Designing a minibinder against a winged helix-turn-helix regulator

A glycine sits on an exposed strand of the target, a winged helix-turn-helix transcriptional regulator from Nitrososphaerota. Having no side chain, it leaves room for a partner to approach the backbone, and here that partner is a 79-residue minibinder. All structures and binding outcomes below come from computation, not measurement.

Target sequence: MQSLERGRFIENDDQKNGLLNVLADDYCRQIINQIMEEKKSAVQISQQTGIPPSTVYRKIMIMSNLKLLKTSGIISQEGKKIFLYQSKIKSVNAKFECGFINMEIIPNSFTSNL

Starting binder: DKQIEEAKEMLKKQTDVSEEAKDLALYMLEALLAMMKGDPSEVELSNDMYAEDSKGNEYLIEFRREGGRLYLRLTKVDN

The predicted pose of the binder on its target:
Amino acid sequence: MQSLERGRFIENDDQKNGLLNVLADDYCRQIINQIMEEKKSAVQISQQTGIPPSTVYRKIMIMSNLKLLKTSGIISQEGKKIFLYQSKIKSVNAKFECGFINMEIIPNSFTSNL
Amino acid sequence: DKQIEEAKEMLKKQTDVSEEAKDLALYMLEALLAMMKGDPSEVELSNDMYAEDSKGNEYLIEFRREGGRLYLRLTKVDN
């Protein structure tokens, strides 16, 4: 931990396991990185990562269900309604000790709506 | 669907929300319901969804499912 930011501790084991699975997934890590500083559509994420669109949608759904993403509906310049996604998390501290995982989430300052 | 019509009626009662934001919220609800039908194990309603209108106003979209009914309400986010 290099900053003065204070994290939130996760107590629920299902939430911990879900987050660990997300962090172990290379596609999820790439997606989170793409939407840390800027909210993006699934199409933009797919284009910028090279991940197939169907896979991006599935990973986004998983991460949204774990409450890791902020979802915004907007109207594009072309008048179309689209979804934009942004990571609610900046970093995760996980410590395995004495048979337990202690997990702390550092929120993403760009979303500020945690 | 019956749930969409109920949501429209609830939104009509909100006069402090732009019509553009209401349209966005209904679009997002329709998309969520379609995903639930296609793969219902992957979709869960939450309070992490927002509508942003073209003027930059942002609204939190509150979805609640209770007893087969859907409650939908928009609340403007303070800047």

The glycine is the target's Gly73. Along the binder's first strand and the loop before it, Asp48, Tyr50 and Glu52 form backbone hydrogen bonds with the target stretch from Thr71 to Gly73. The binder's second helix lays Leu24 over that glycine, and Tyr27, Met28 and Ala31 against target Phe83. Each mutant is made from the running best, initially this design, and edits always refer to binder positions.

The first mutant combines D23Q, M28I and M49H, and is predicted to be damaging. In the second helix, Ile28 keeps the contact Met28 had with target Phe83 but loses Gly73, perhaps because the branched side chain has less reach. His49 still meets target Thr71, and position 23 stays marginal. New contacts elsewhere, including a salt bridge from binder Glu44 to target Lys67, do not compensate.

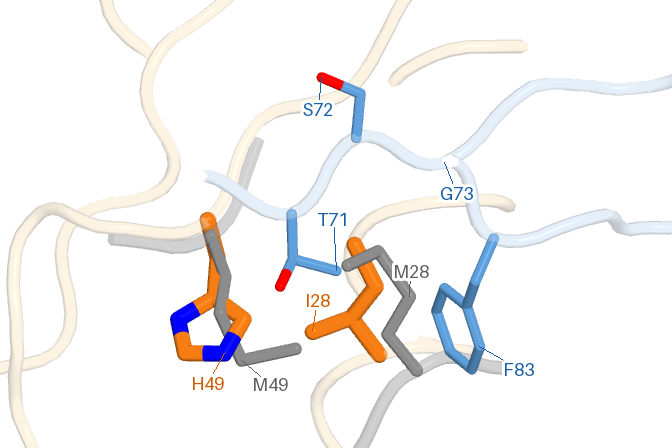
M28I and M49H near target Thr71, Gly73 and Phe83, with old side chains gray, new ones orange and target residues blue. Each close-up shows one of several predicted models, with close polar atoms joined by dashes; the discussion ignores those that don't recur across predictions.

Y50F, in the first strand, is predicted to be tolerated. Phenylalanine lies against target Lys70 as tyrosine does and keeps the backbone bonds to Thr71 and Gly73, so the hydroxyl seems dispensable. With nothing gained, the running best retains Tyr50.

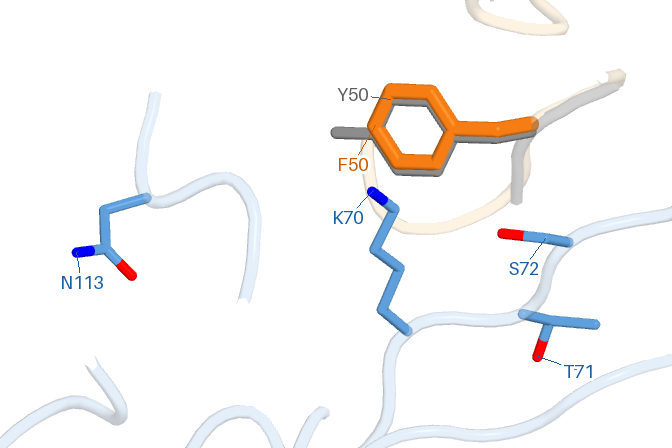
Y50F beside target Lys70, Thr71 and Ser72.

Together, D48N, Y50Q and E58Y are predicted to be severely damaging. Beforehand, Asp48 and Glu58 form salt bridges with target Lys88 and Lys70 respectively, and the Tyr50 ring rests on Lys70. The mutant cannot be placed reliably on the target. Removing both charges and the ring plausibly leaves these lysines without good partners, though no single edit can be blamed.

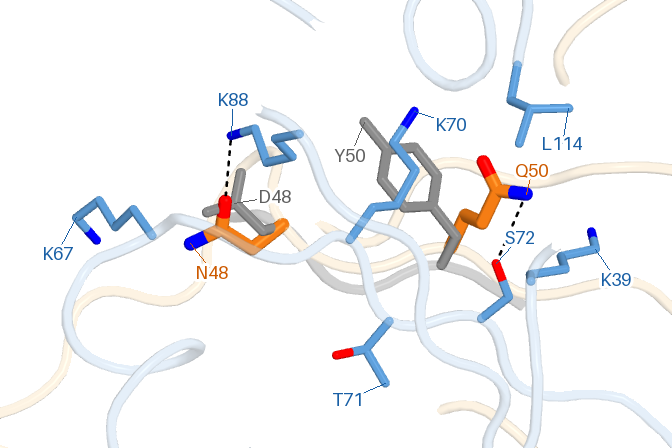
Y50Q and D48N with target Lys70, Thr71 and Lys88.

A mutant carrying V43L, E52I and S54T is predicted to be advantageous. Position 52 trades its salt bridge with target Lys39 for packing against Ser72 and Ile74, keeping the backbone bond to Gly73. In the following loop, Thr54 reaches target Ile75, whereas serine had no lasting contact. Both new side chains are beta-branched and add nonpolar surface, which may suit this pair of isoleucines. In the third helix, Leu43 loses valine's glancing contacts with target Met61 and Asn65. All three edits are carried forward.

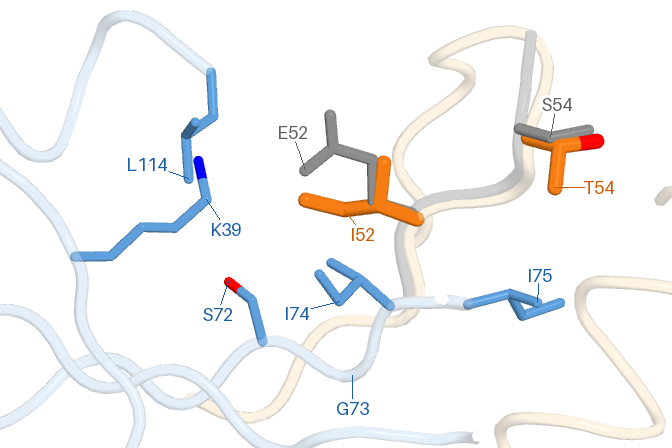
E52I and S54T with target Lys39, Ser72, Ile74 and Ile75.

On its own, L24H is predicted to be severely damaging. Leu24 extends from the second helix into a patch formed by target Gly73, Ile74, Ile75 and Lys81, and with histidine there, no dependable bound arrangement emerges. A flat, polar ring is probably a poor replacement for leucine in this largely nonpolar space.

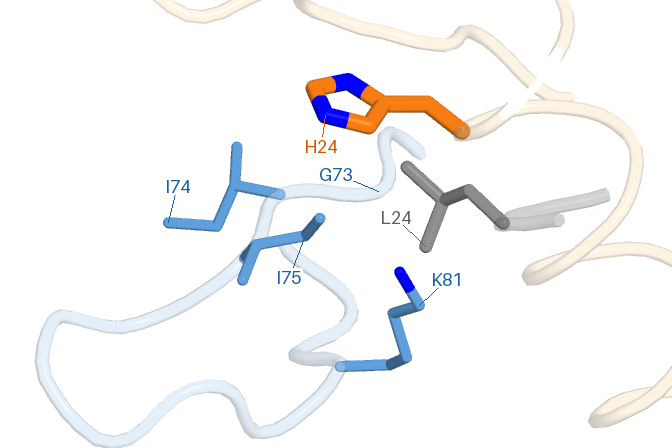
L24H among target Gly73, Ile74, Ile75 and Lys81.

The third-helix edit L45I is predicted to be tolerated. Neither leucine nor its isomer makes persistent contact with the target, which fits the lack of effect. The running best keeps Leu45.

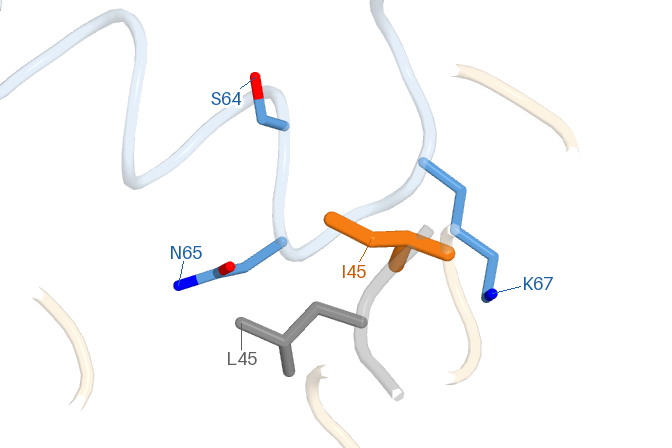
L45I near target Ser64, Asn65 and Lys67, with the old binder superimposed on the new pose.

Next comes A31E, which is also predicted to be tolerated. Glutamate touches target Phe83 as alanine does, possibly through its methylene groups while the charge stays in solvent. This part of the second helix appears to have room for a larger side chain, but the edit is not kept.

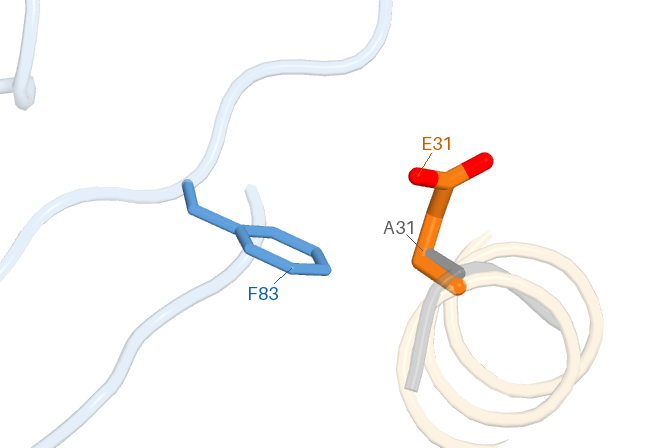
A31E beside target Phe83.

The combination of L24Y, N47Q and M49N is predicted to be highly damaging, and it yields no trustworthy model of the complex. In the running best, loop residue Asn47 has no regular target contact and Met49 only grazes target Thr71. Suspicion therefore falls on the bulky tyrosine replacing Leu24 over target Gly73, in keeping with the histidine result, although the other edits may contribute.

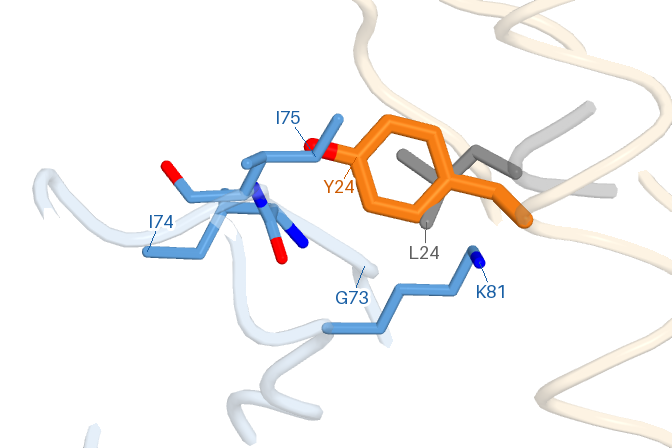
L24Y with target Gly73, Ile74, Ile75 and Lys81.

E20Y, L24E and M35Y, all in the second helix, are jointly predicted to be severely damaging. Originally Glu20 leans on target Ile75, Leu24 covers the glycine patch and Met35 meets target Met61. The mutant's placement is too uncertain to read new contacts. Burying a carboxylate at position 24 would likely be costly, but that cannot be separated from the effects of the tyrosines.

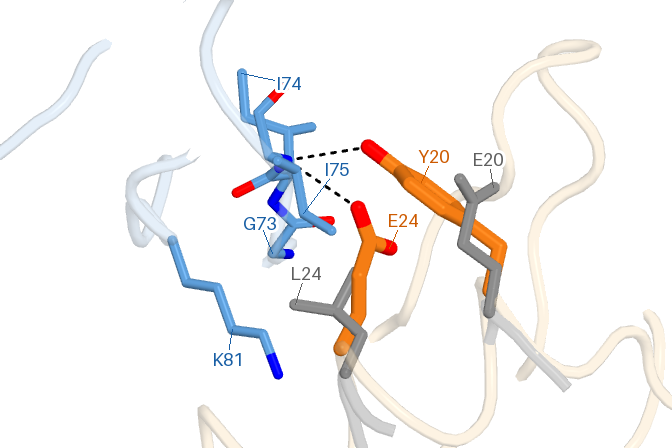
L24E and E20Y near target Gly73, Ile75 and Lys81.

In the first strand, M49F is predicted to be advantageous. Where methionine only brushes target Thr71, phenylalanine settles against it, probably because a broad, rigid ring covers the threonine better than a flexible chain does. The gain comes even though binder Met28 loses touch with target Gly73. Phe49 joins the running best.

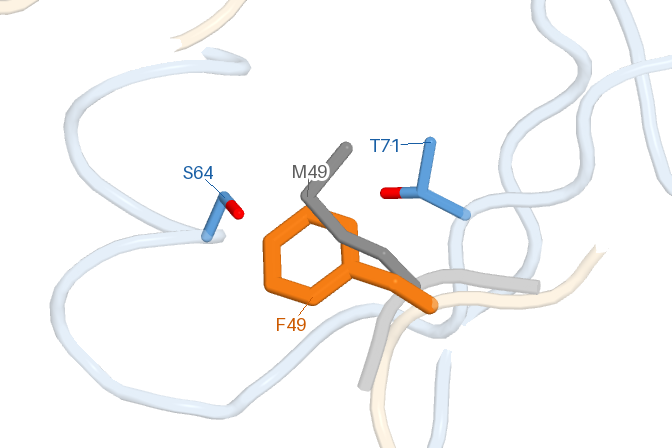
M49F with target Ser64 and Thr71.

The mutant with L24I, M28A and E58L is predicted to be highly damaging, with no reliable docked arrangement. Isoleucine changes the shape presented to the target's glycine patch, alanine removes most of a side chain that meets target Ser72 and Phe83, and leucine cannot form the second strand's salt bridge to target Lys70. Any of these could matter, so nonpolar replacements are not automatically safe.

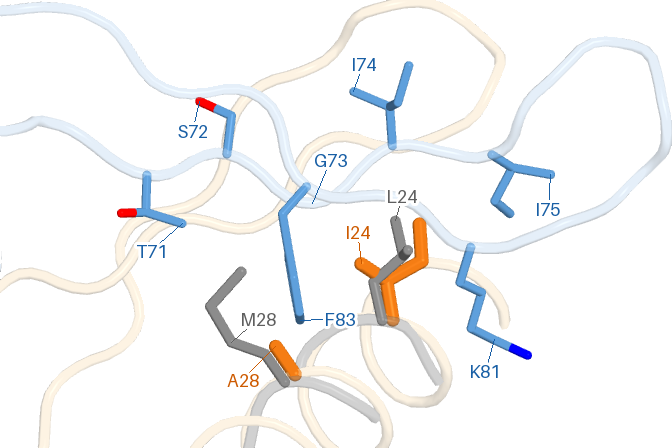
L24I and M28A near target Ser72, Gly73 and Phe83, with the mutant superimposed on the earlier design's pose.

Making Y27N, M28W, F49H and N79D at once is predicted to be severely damaging. Asn27 holds on to target Lys81 but loses Phe83, while Trp28 retains target Phe83 but loses Ser72. His49 still meets target Thr71, with a more polar ring, and terminal position 79 has no stable contact either way. Poorer helix packing and the loss of Phe49 are both plausible causes.

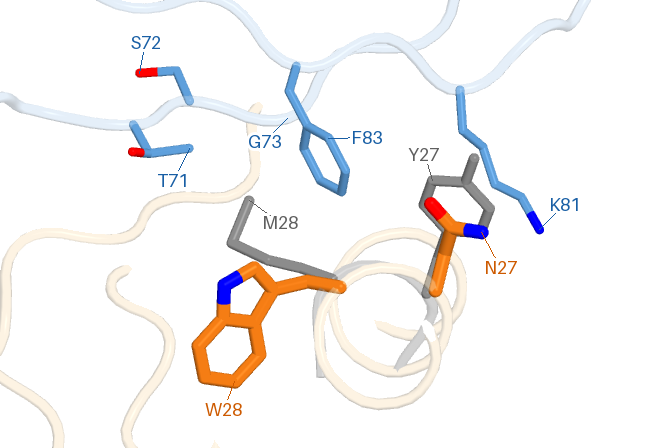
M28W and Y27N with target Ser72, Lys81 and Phe83.

Another mutant brings together E20D, L24I, Y27K and E58Q, and is predicted to be highly damaging. Its position on the target is unresolved, leaving only the old contacts to reason from. The edits shorten the side chain on target Ile75, reshape the one over Gly73, put a positive charge beside Lys81 and remove the charge paired with Lys70. Both mutants containing L24I also lose Glu58, so those effects remain entangled.

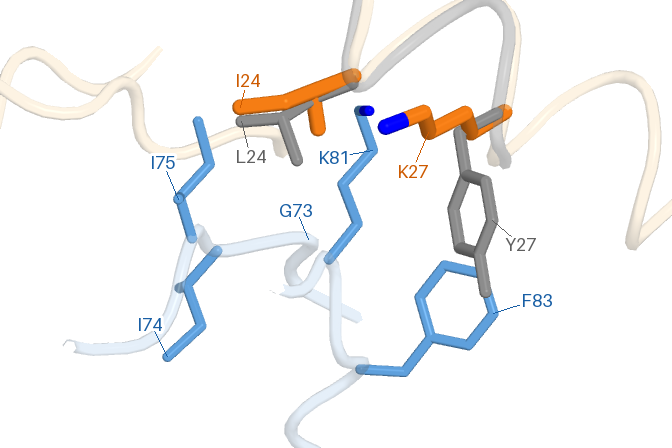
L24I and Y27K near target Gly73, Lys81 and Phe83, with the mutant overlaid on the earlier design's pose.

By itself, F49Q is predicted to be damaging. Glutamine still lies against target Thr71, so the mere presence of a contact does not explain the difference. Read alongside M49F and the mutants containing histidine or asparagine here, the result suggests a preference for a large nonpolar surface. Phe49 stays.

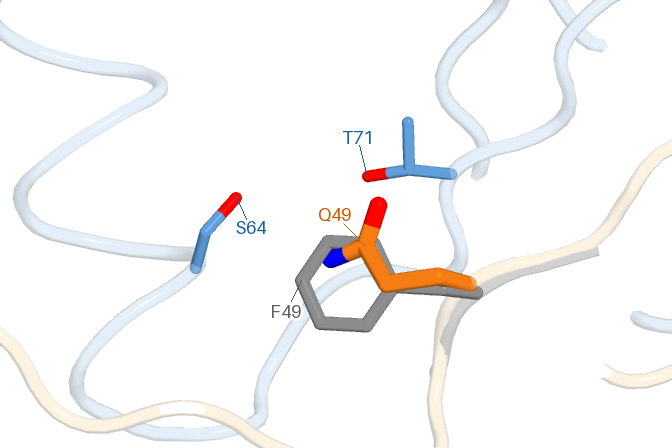
F49Q beside target Ser64 and Thr71.

As a group, V17A, Y27A, A31Y and D39Y are predicted to be advantageous. Ala27 keeps target Lys81 but gives up Phe83. One helical turn along, Tyr31 preserves alanine's contact with target Phe83 and adds a hydrogen bond to Tyr85, while binder Met28 gains target Thr71. Loop positions 17 and 39 have no sustained target contact before or after. Shifting the aromatic ring along the helix is an attractive explanation, but no mutant isolates it. All four edits enter the running best.

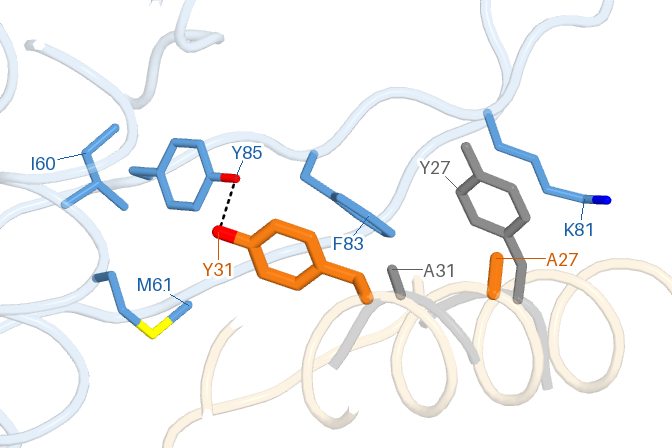
A31Y and Y27A with target Lys81, Phe83 and Tyr85.

L43V, which restores the starting residue in the third helix, is predicted to be damaging. Neither side chain consistently touches the target, so contacts do not explain this. Leucine generally favors helices more than valine does and may support the binder's own fold. Leu43 stays, and the result cautions against crediting the earlier gain solely to E52I and S54T.

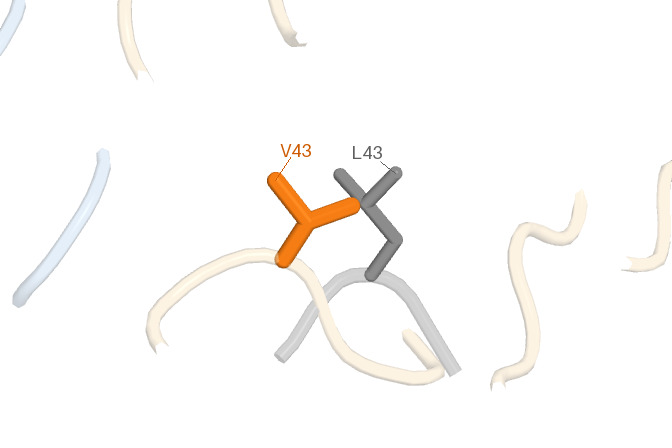
L43V, with no target residue close enough to be drawn.

The overall best design carries V17A, Y27A, A31Y, D39Y, V43L, M49F, E52I and S54T. It is predicted to be far better than the start, and its interface is modelled with confidence.

Final binder: DKQIEEAKEMLKKQTDASEEAKDLALAMLEYLLAMMKGYPSELELSNDFYAIDTKGNEYLIEFRREGGRLYLRLTKVDN

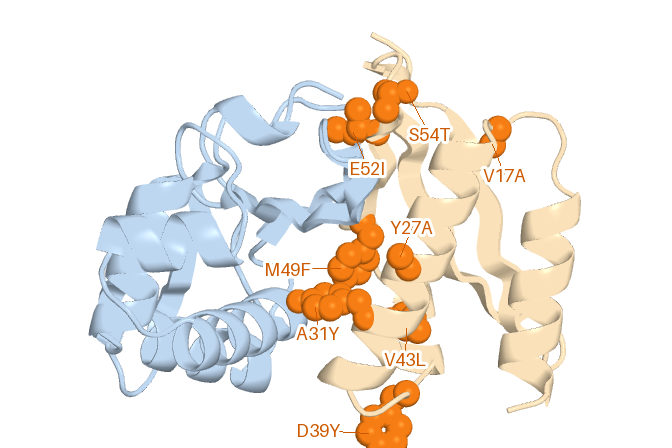
The whole final complex, with the target pale blue, the binder pale orange and side chains that differ from the start as orange spheres.

The predictions favor a binder that pairs its backbone with target Thr71 and Gly73 through positions 48, 50 and 52, then surrounds that pairing with nonpolar packing. Phenylalanine at 49, against target Thr71, is the clearest single gain, and either tyrosine or phenylalanine serves at 50. Ile52 and Thr54 cover target Ile74 and Ile75, although they are tested only within a group. Acidic residues at 48 and 58 pair with target Lys88 and Lys70 and appear worth keeping.

On the second helix, the predictions favor leucine at 24 over the target's glycine and methionine at 28 against its Phe83. The best arrangement also has a small residue at 27 and a tyrosine at 31 that reaches target Tyr85. Away from direct contact, leucine is preferred to valine at 43. The changes to avoid are polar side chains at 49 and replacement of Leu24, since every mutant that alters this leucine is predicted to be severely damaging. Replacing Met28 or removing the acids at 48 and 58 also looks unfavorable, though that evidence comes only from combined edits.